Researcher: The target is a PilZ domain-containing protein, possibly just one domain of it: MVDQDRRGHGRTAMSAQVKVSHEVFGEFLFSTRDISDGGIFIVVEGESFDPAIGDTVEVQVQGLPVPAPVLEMQVVRKSNDGFGLQFADQ

The starting binder is a nanobody: EVQLVESGGGLVQPGRSLTLSCAASGSDFSLYNVGWYRQAPGKQRELVAAIAIALPIYADSVKGRFTISRDNAKNSIYLQMNSLRPEDTALYYCARESDNDPFKYYWGQGTQVTVSS

Modelled complex:
């Protein structure tokens, strides 16, 4: 979706990244979109990152002035350009 | 130029509640990471609560007791602090990320919260 690169222009492009760690695939830095209080969508292009629905990942929001806490999230949706994550049901 | 003004700090007894407010001028909060941070004497500044775009994030030590909220129409954020403890004593700062530099934030002057008998 190209409309996000035009809105609020300095903010979304610069600070909408998360570090995602998966037990099998390792650690990646992805851009996000469609963020809500229950979940995020991570944008995955050209990476060898293909978790299954139900997999747990650790997510750390980047760009805060102190280190963010590591969040435990679960893959709940796959699409051709990324994955939907929700907070793990613990 | 962004100016952030915190208010609502004070001296309270343990177990009580307090609401902090942060108003911004010359700035639009809705598109930025915004949040509350605190620093006790002799300690490093630490996260209390932040809204990363639309995702609220809390330090483990305040989860379930503190709630961050944002009112875009008033260009303000709030921190509701319930069940206050002496270890919550600190200078509380409001912060918003800068437009162009991920290592640069706008900070308020801080509002003191003291939790003591």
């Amino acid at each position: 979706m190209v409309d996000q690169d035009r809105r609020g222009h300095g903010r979304t492009a610069m600070s909408a990244q998360v570090k995602v760690s998966h037990e099998v695939f390792g650690e990646f830095l992805f851009s996000t979109r469609d963020i809500s209080d229950g979940g995020i969508f991570i944008v995955v292009e050209g990476e060898s990152f293909d978790p299954a629905i139900g997999d747990t990942v650790e997510v750390q929001v980047q760009g805060l002035p102190v280190p963010a806490p590591v969040l435990e999230m679960q893959v709940v949706r796959k699409s051709n350009d990324g994955f939907g994550l929700q907070f793990a049901d613990q | 130029e962004v100016q952030l003004v915190e208010s609502g700090g004070g001296l309270v007894q343990p177990g009580r509640s307090l609401t902090l407010s942060c108003a911004a001028s010359g700035s639009d909060f809705s598109l930025y990471n915004v949040g509350w941070y605190r620093q006790a004497p002799g300690k490093q500044r630490e996260l209390v609560a932040a809204i990363a775009i639309a995702l609220p994030i809390y330090a483990d030590s305040v989860k379930g007791r503190f709630t961050i909220s944002r009112d875009n129409a008033k260009n303000s954020i709030y921190l509701q602090m319930n069940s206050l403890r002496p270890e919550d004593t600190a200078l509380y700062y409001c912060a918003r990320e800068s437009d162009n530099d991920p290592f640069k934030y706008y900070w308020g002057q801080g509002t003191q919260v003291t939790v003591s008998s």

How does it sit?

Modeller: All structures and binding outcomes here are computed predictions, with no assay behind them. The binder's CDR2 loop, Ala52 to Ile57, lies against a mostly hydrophobic surface including target Ile35, Ile40, Val61 and Phe87. Binder Tyr105 in CDR3 and framework Tyr37 and Trp107 gather around target Pro65, while binder Glu97 forms a salt bridge with target Arg11.

Researcher: Do the binder mutations Ala50→Met and Asp99→Thr disrupt association with the target?

Modeller: Yes, predicted association is severely disrupted. Binder Ala50 only grazes target Leu64, and binder Asp99 has no stable partner. The variant cannot be placed reliably. Methionine might crowd the interface, but neither mutation is isolated.

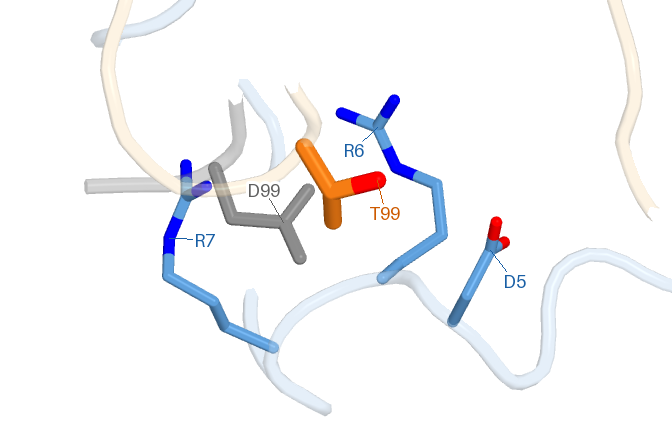
Binder Asp99→Thr, with the old side chain gray, the new one orange, and target Asp5, Arg6 and Arg7 blue. In every panel, a dashed line is a polar contact in that particular model; only those that persist from model to model count as bonds in the text.

Researcher: After Tyr32→Met, does binding go down?

Modeller: No, predicted binding stays level. In CDR1, the tyrosine rests against target Arg11, whereas methionine finds no lasting contact, suggesting that this ring is dispensable. The starting design remains the incumbent, the best so far and the base for each variant.

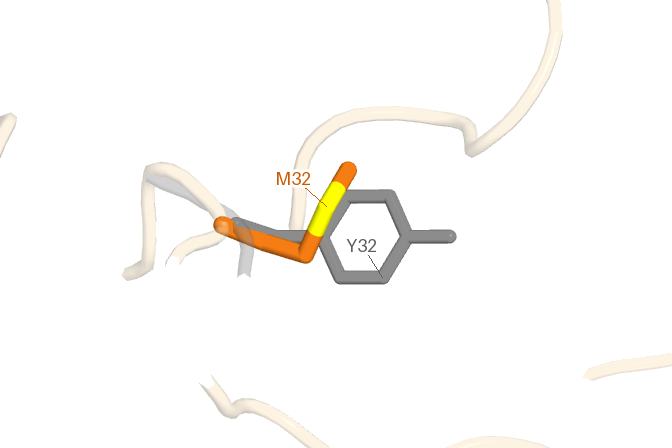
Binder Tyr32→Met, with the old binder overlaid on the new pose and no target residue near enough to draw.

Researcher: Do Asp99→Gln and Tyr105→Met tend to improve or spoil binding?

Modeller: They are predicted to spoil it badly. Binder Tyr105 hydrogen-bonds to the backbone of target Gly63 and lies against target Leu64 and Pro65. Methionine lacks both ring and hydroxyl, a plausible cause, but position 99 changes too and the variant's placement is uncertain.

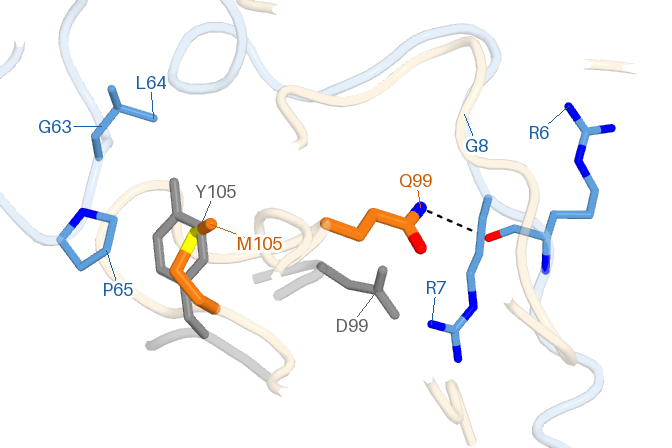
Binder Tyr105→Met and Asp99→Gln, with target Arg6 to Gly8 and Gly63 to Pro65.

Researcher: Does Pro56→Lys disrupt association?

Modeller: No, modelled association is promoted, and this becomes the incumbent. The CDR2 proline sits against target Asp37, while lysine merely brushes target Phe87, with no salt bridge evident. However, binder Ile53, Ala54 and Leu55 gain contacts with target Ile40, Asp34 and Gly39, respectively. Removing proline's backbone constraint may let the loop settle better.

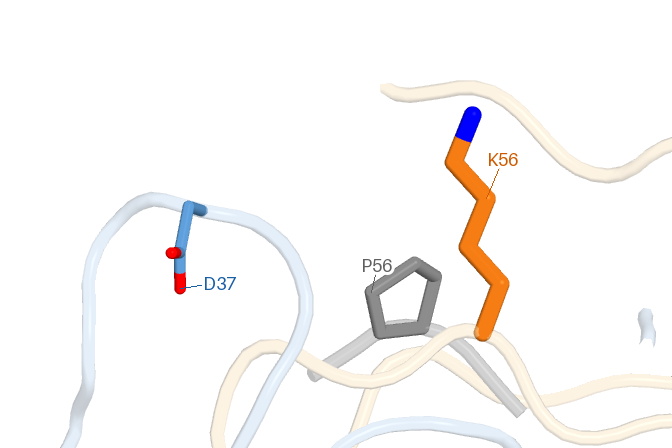
Binder Pro56→Lys, with target Asp37.

Researcher: With Tyr32→Ser and Pro102→Arg, does binding drop?

Modeller: No, it is predicted to hold level, so the incumbent stays. Binder position 32 has no steady partner before or after. In CDR3, position 102 trades a faint touch on target Gly63 for one on target Gln17. The pose shifts, and binder Leu47 leaves target Pro69, at no apparent net cost.

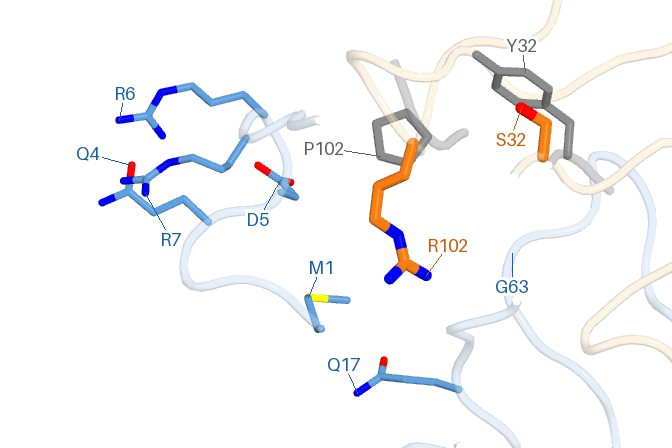
Binder Pro102→Arg and Tyr32→Ser, with target residues including Gln17 and Gly63.

Researcher: Do Leu31→Arg and Asn33→Met improve binding or spoil it?

Modeller: They seem to do neither in the predictions, and are not kept. In CDR1, Leu31 skims target Arg11, while arginine meets target Thr12. Either side chain at binder position 33 reaches target Leu64. Binder Ile53 loses target Ile40, so gains and losses may cancel.

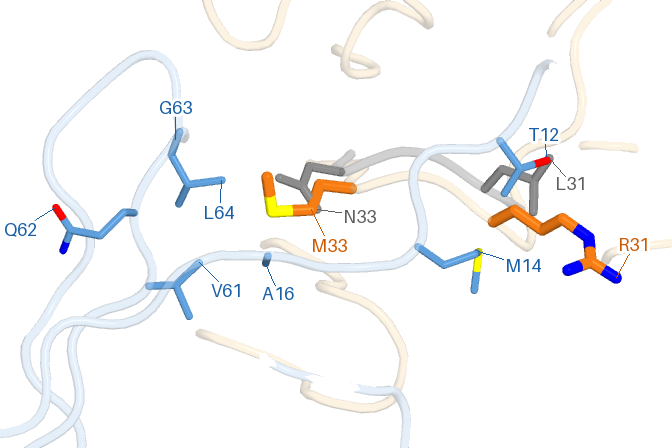
Binder Asn33→Met and Leu31→Arg, with target residues including Thr12 and Leu64.

Researcher: Is association disrupted by Ala52→Val with Ile57→Leu?

Modeller: No, it is predicted to improve, giving a new incumbent. Binder Ala52 scarcely reaches target Val61 and Leu64, whereas valine sits properly against that Val61. Binder Leu57 keeps isoleucine's contacts with target Val61 and Leu71 but drops Pro69. The pose shifts, moving binder Ile53 from target Ala16, Ile40 and Val61 to Met14, Ser15 and Ile35. A closer hydrophobic fit may explain the gain, which belongs to the pair.

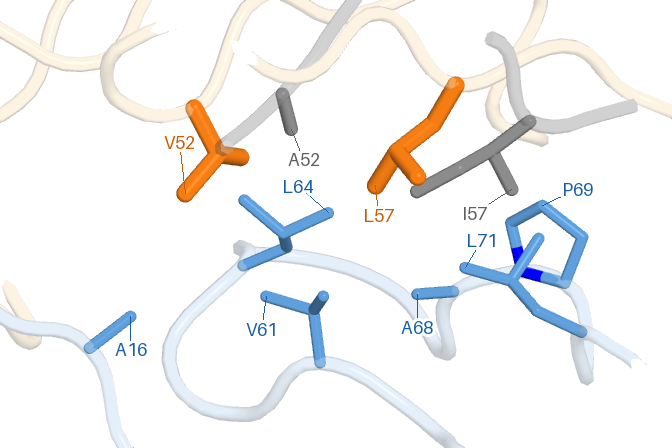
Binder Ile57→Leu and Ala52→Val, with target residues including Val61, Leu64, Pro69 and Leu71.

Researcher: After Ser30→Asn and Leu31→Ile, does binding fall?

Modeller: No, computed binding is about level, and the incumbent stands. Binder position 30 makes no persistent contact either way. Position 31 exchanges target Gly8 for target Arg7 and Met14, without evident benefit.

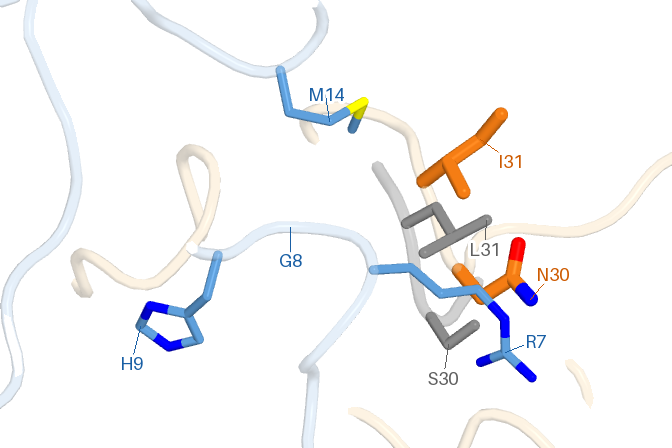
Binder Leu31→Ile and Ser30→Asn, with target Arg7, Gly8, His9 and Met14.

Researcher: Does Leu31→Gly tend to help or harm binding?

Modeller: It is expected to do neither, so leucine stays. Its contact with target Gly8 gives way to glancing ones with target Arg11 and Thr12. Since the whole side chain can go, it probably contributes little.

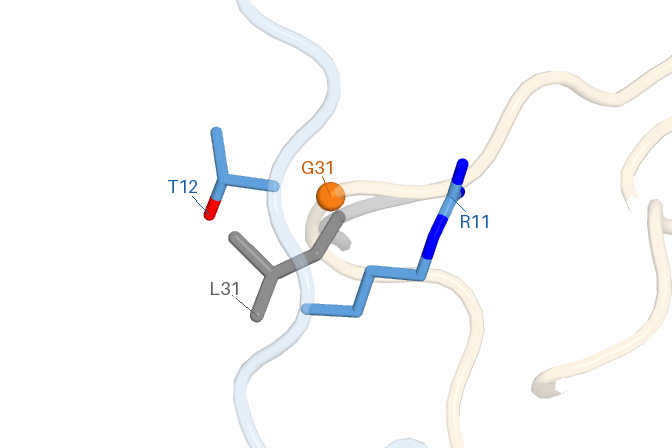
Binder Leu31→Gly, with target Arg11 and Thr12 and the old binder overlaid on the new pose.

Researcher: Do Ala54→Tyr and Ser98→Gly disrupt association?

Modeller: No, predicted association is strongly promoted, and both enter the incumbent. Binder Tyr54 keeps alanine's contact with target Ser36, adds target Met14, and forms backbone-to-backbone hydrogen bonds with target Ile35 and Asp37. Binder Leu55 now meets target Ser36, and binder Lys56 makes a backbone hydrogen bond to target Asp37. Aromatic rings pack well with methionine, which may steady CDR2 along the target strand. Binder position 98 has no stable contact in either form, but glycine could alter CDR3's shape, so tyrosine cannot take sole credit.

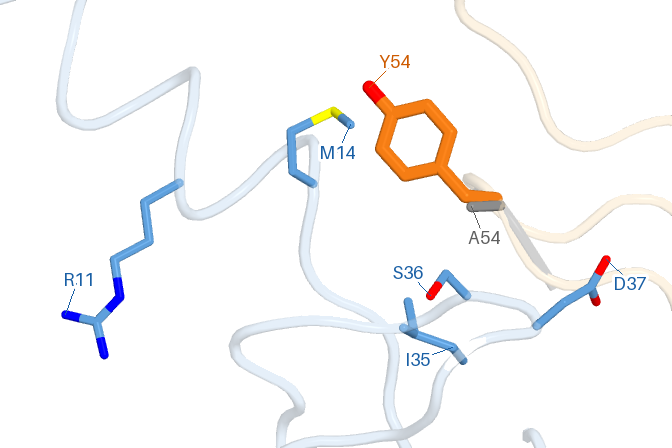
Binder Ala54→Tyr, with target Arg11, Met14, Ile35, Ser36 and Asp37.

Researcher: After Leu57→Trp and Tyr58→Thr, does binding go down?

Modeller: Yes, predicted binding falls steeply. Binder Leu57 fits against target Val61 and Leu71, while binder Tyr58 just skims target Pro69. No dependable pose emerges for the variant. Tryptophan may be too bulky, though losing the neighbouring tyrosine could also matter.

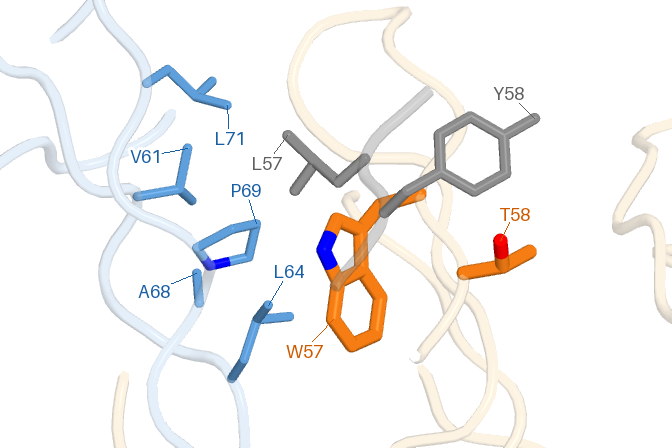
Binder Leu57→Trp and Tyr58→Thr, with target residues including Val61, Pro69 and Leu71.

Researcher: Does Val52→Met improve or spoil binding?

Modeller: It spoils modelled binding badly. Methionine, like valine, contacts target Val61. Although binder Leu55 gains target Ile40, binder Ile53 loses target Met14 and Ser15, and binder Tyr54 loses its backbone bond to target Ile35. The longer side chain seems to push its neighbours out of position.

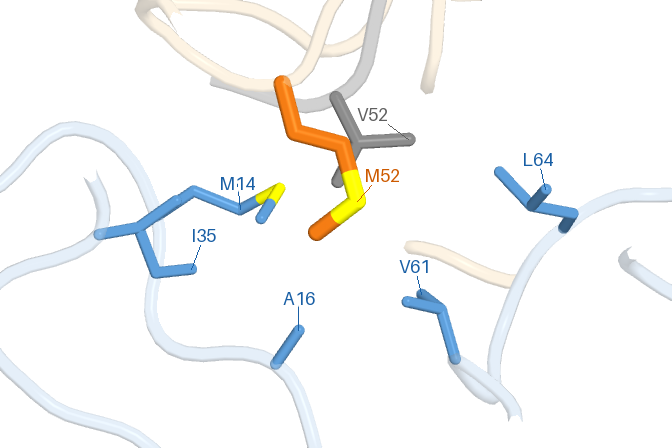
Binder Val52→Met, with target Met14, Ala16, Ile35, Val61 and Leu64.

Researcher: Do Val52→Trp and Tyr105→Arg disrupt association?

Modeller: Yes, severe disruption is predicted, with no trustworthy placement to inspect. Tryptophan may overfill valine's place beside target Val61, and arginine puts a charge where tyrosine's ring meets the nonpolar target Leu64 and Pro65. Either or both could be responsible.

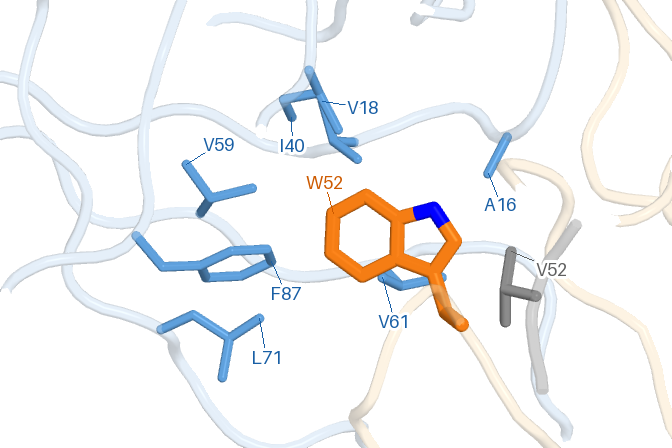
Binder Val52→Trp, with target residues including Ile40, Val61, Leu71 and Phe87.

Researcher: With Tyr105→Met alone, does binding decline?

Modeller: Yes, computed binding drops sharply. Methionine keeps target Pro65 but loses target Leu64 and the hydrogen bond to target Gly63. The pose shifts, and although binder Phe103 reaches that glycine, binder Tyr54 loses its backbone bonds and binder Leu55 leaves target Ser36. This suggests that Tyr105 also holds the nanobody in the orientation CDR2 needs.

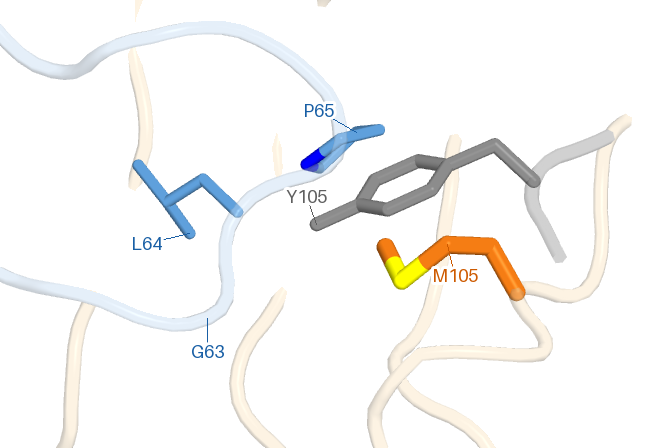
Binder Tyr105→Met, with target Gly63, Leu64 and Pro65.

Researcher: Are Tyr58→Ile and Tyr105→Leu likely to improve binding or spoil it?

Modeller: They are expected to spoil it greatly, and the variant's pose is unresolved. Binder Tyr58 has only a light touch on target Pro69. Leucine at 105 cannot supply tyrosine's side-chain hydrogen bond to target Gly63, making it the likelier cause, though it is not isolated.

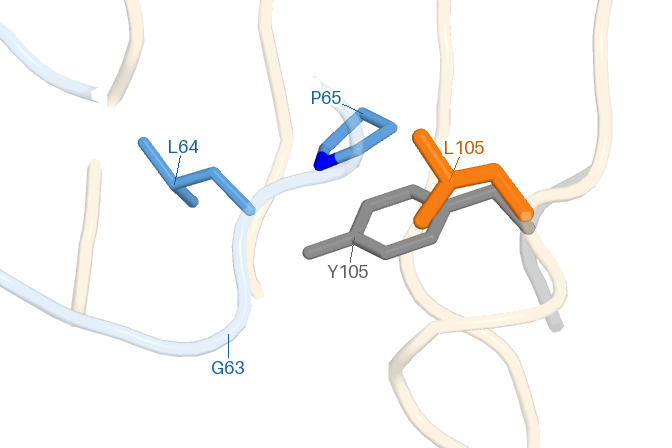
Binder Tyr105→Leu, with target Gly63, Leu64 and Pro65 and the variant overlaid on the earlier design's pose.

Researcher: Does Lys56→Asn together with Tyr105→Met disrupt association?

Modeller: Yes, modelled association suffers heavily. Binder Asn56 lacks lysine's backbone bond to target Asp37, and binder Met105 retains only target Pro65. In the shifted pose, binder Ile53 and Leu55 gain target Ala16 and Ile40, respectively, but binder Tyr54 loses its backbone bonds and target Ser36. Tyr105→Met is already very damaging alone, so asparagine's effect is unclear.

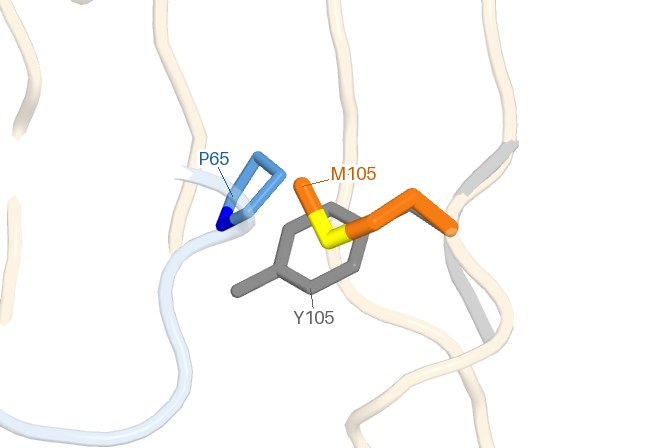
Binder Tyr105→Met, with target Pro65 and the old binder overlaid on the new pose.

Researcher: After Val52→Ile and Pro102→Ile, does binding go down?

Modeller: Yes, it is predicted to go far down. Binder Ile52 keeps target Val61 and adds Leu64, while binder position 102 loses its faint touch on target Gly63. Again binder Tyr54 loses its backbone bonds and binder Leu55 leaves target Ser36. Even slight extra bulk at 52 may displace CDR2, although replacing the CDR3 proline could contribute.

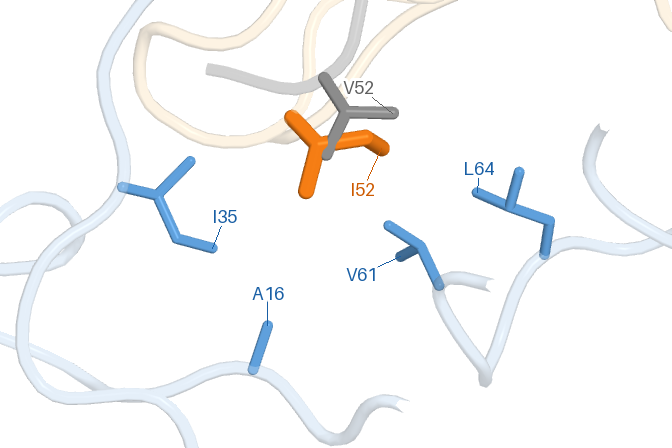
Binder Val52→Ile, with target Ala16, Ile35, Val61 and Leu64.

Researcher: Which design is best overall?

Modeller: The incumbent carrying Ala52→Val, Ala54→Tyr, Pro56→Lys, Ile57→Leu and Ser98→Gly. It has a confidently modelled interface and far better predicted binding than the start: EVQLVESGGGLVQPGRSLTLSCAASGSDFSLYNVGWYRQAPGKQRELVAAIVIYLKLYADSVKGRFTISRDNAKNSIYLQMNSLRPEDTALYYCAREGDNDPFKYYWGQGTQVTVSS

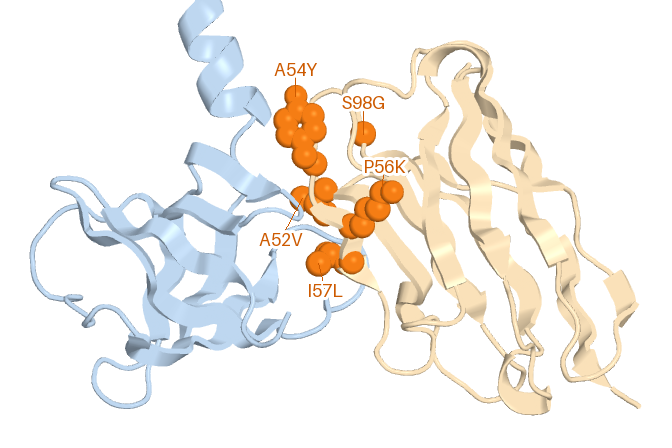
The final complex, with the target pale blue, the binder pale orange and side chains that differ from the start as orange spheres.

Researcher: What does this target want from a binder?

Modeller: The predictions favor a largely hydrophobic CDR2 whose backbone bonds to target Ile35 and Asp37. On the binder, that means compact valine at 52 and leucine at 57 against target Val61, aliphatic residues at 53 and 55 against target Ile35, and lysine rather than proline at 56. Tyrosine at 54, beside target Met14, is favored in company with glycine at binder position 98.

They also favor keeping binder Tyr105, with its ring and hydroxyl, on the target's Gly63 to Pro65 loop. Framework Tyr37, Leu47 and Trp107 add nearby contacts, though no variant probes them, and binder positions 30 to 33 tolerate the changes tried. The predictions argue against replacing Tyr105 or enlarging Val52 and, less certainly because those mutations come paired, against extra bulk at binder positions 50 and 57. Added hydrophobic contact does not appear to make up for losing CDR2's backbone hydrogen bonds.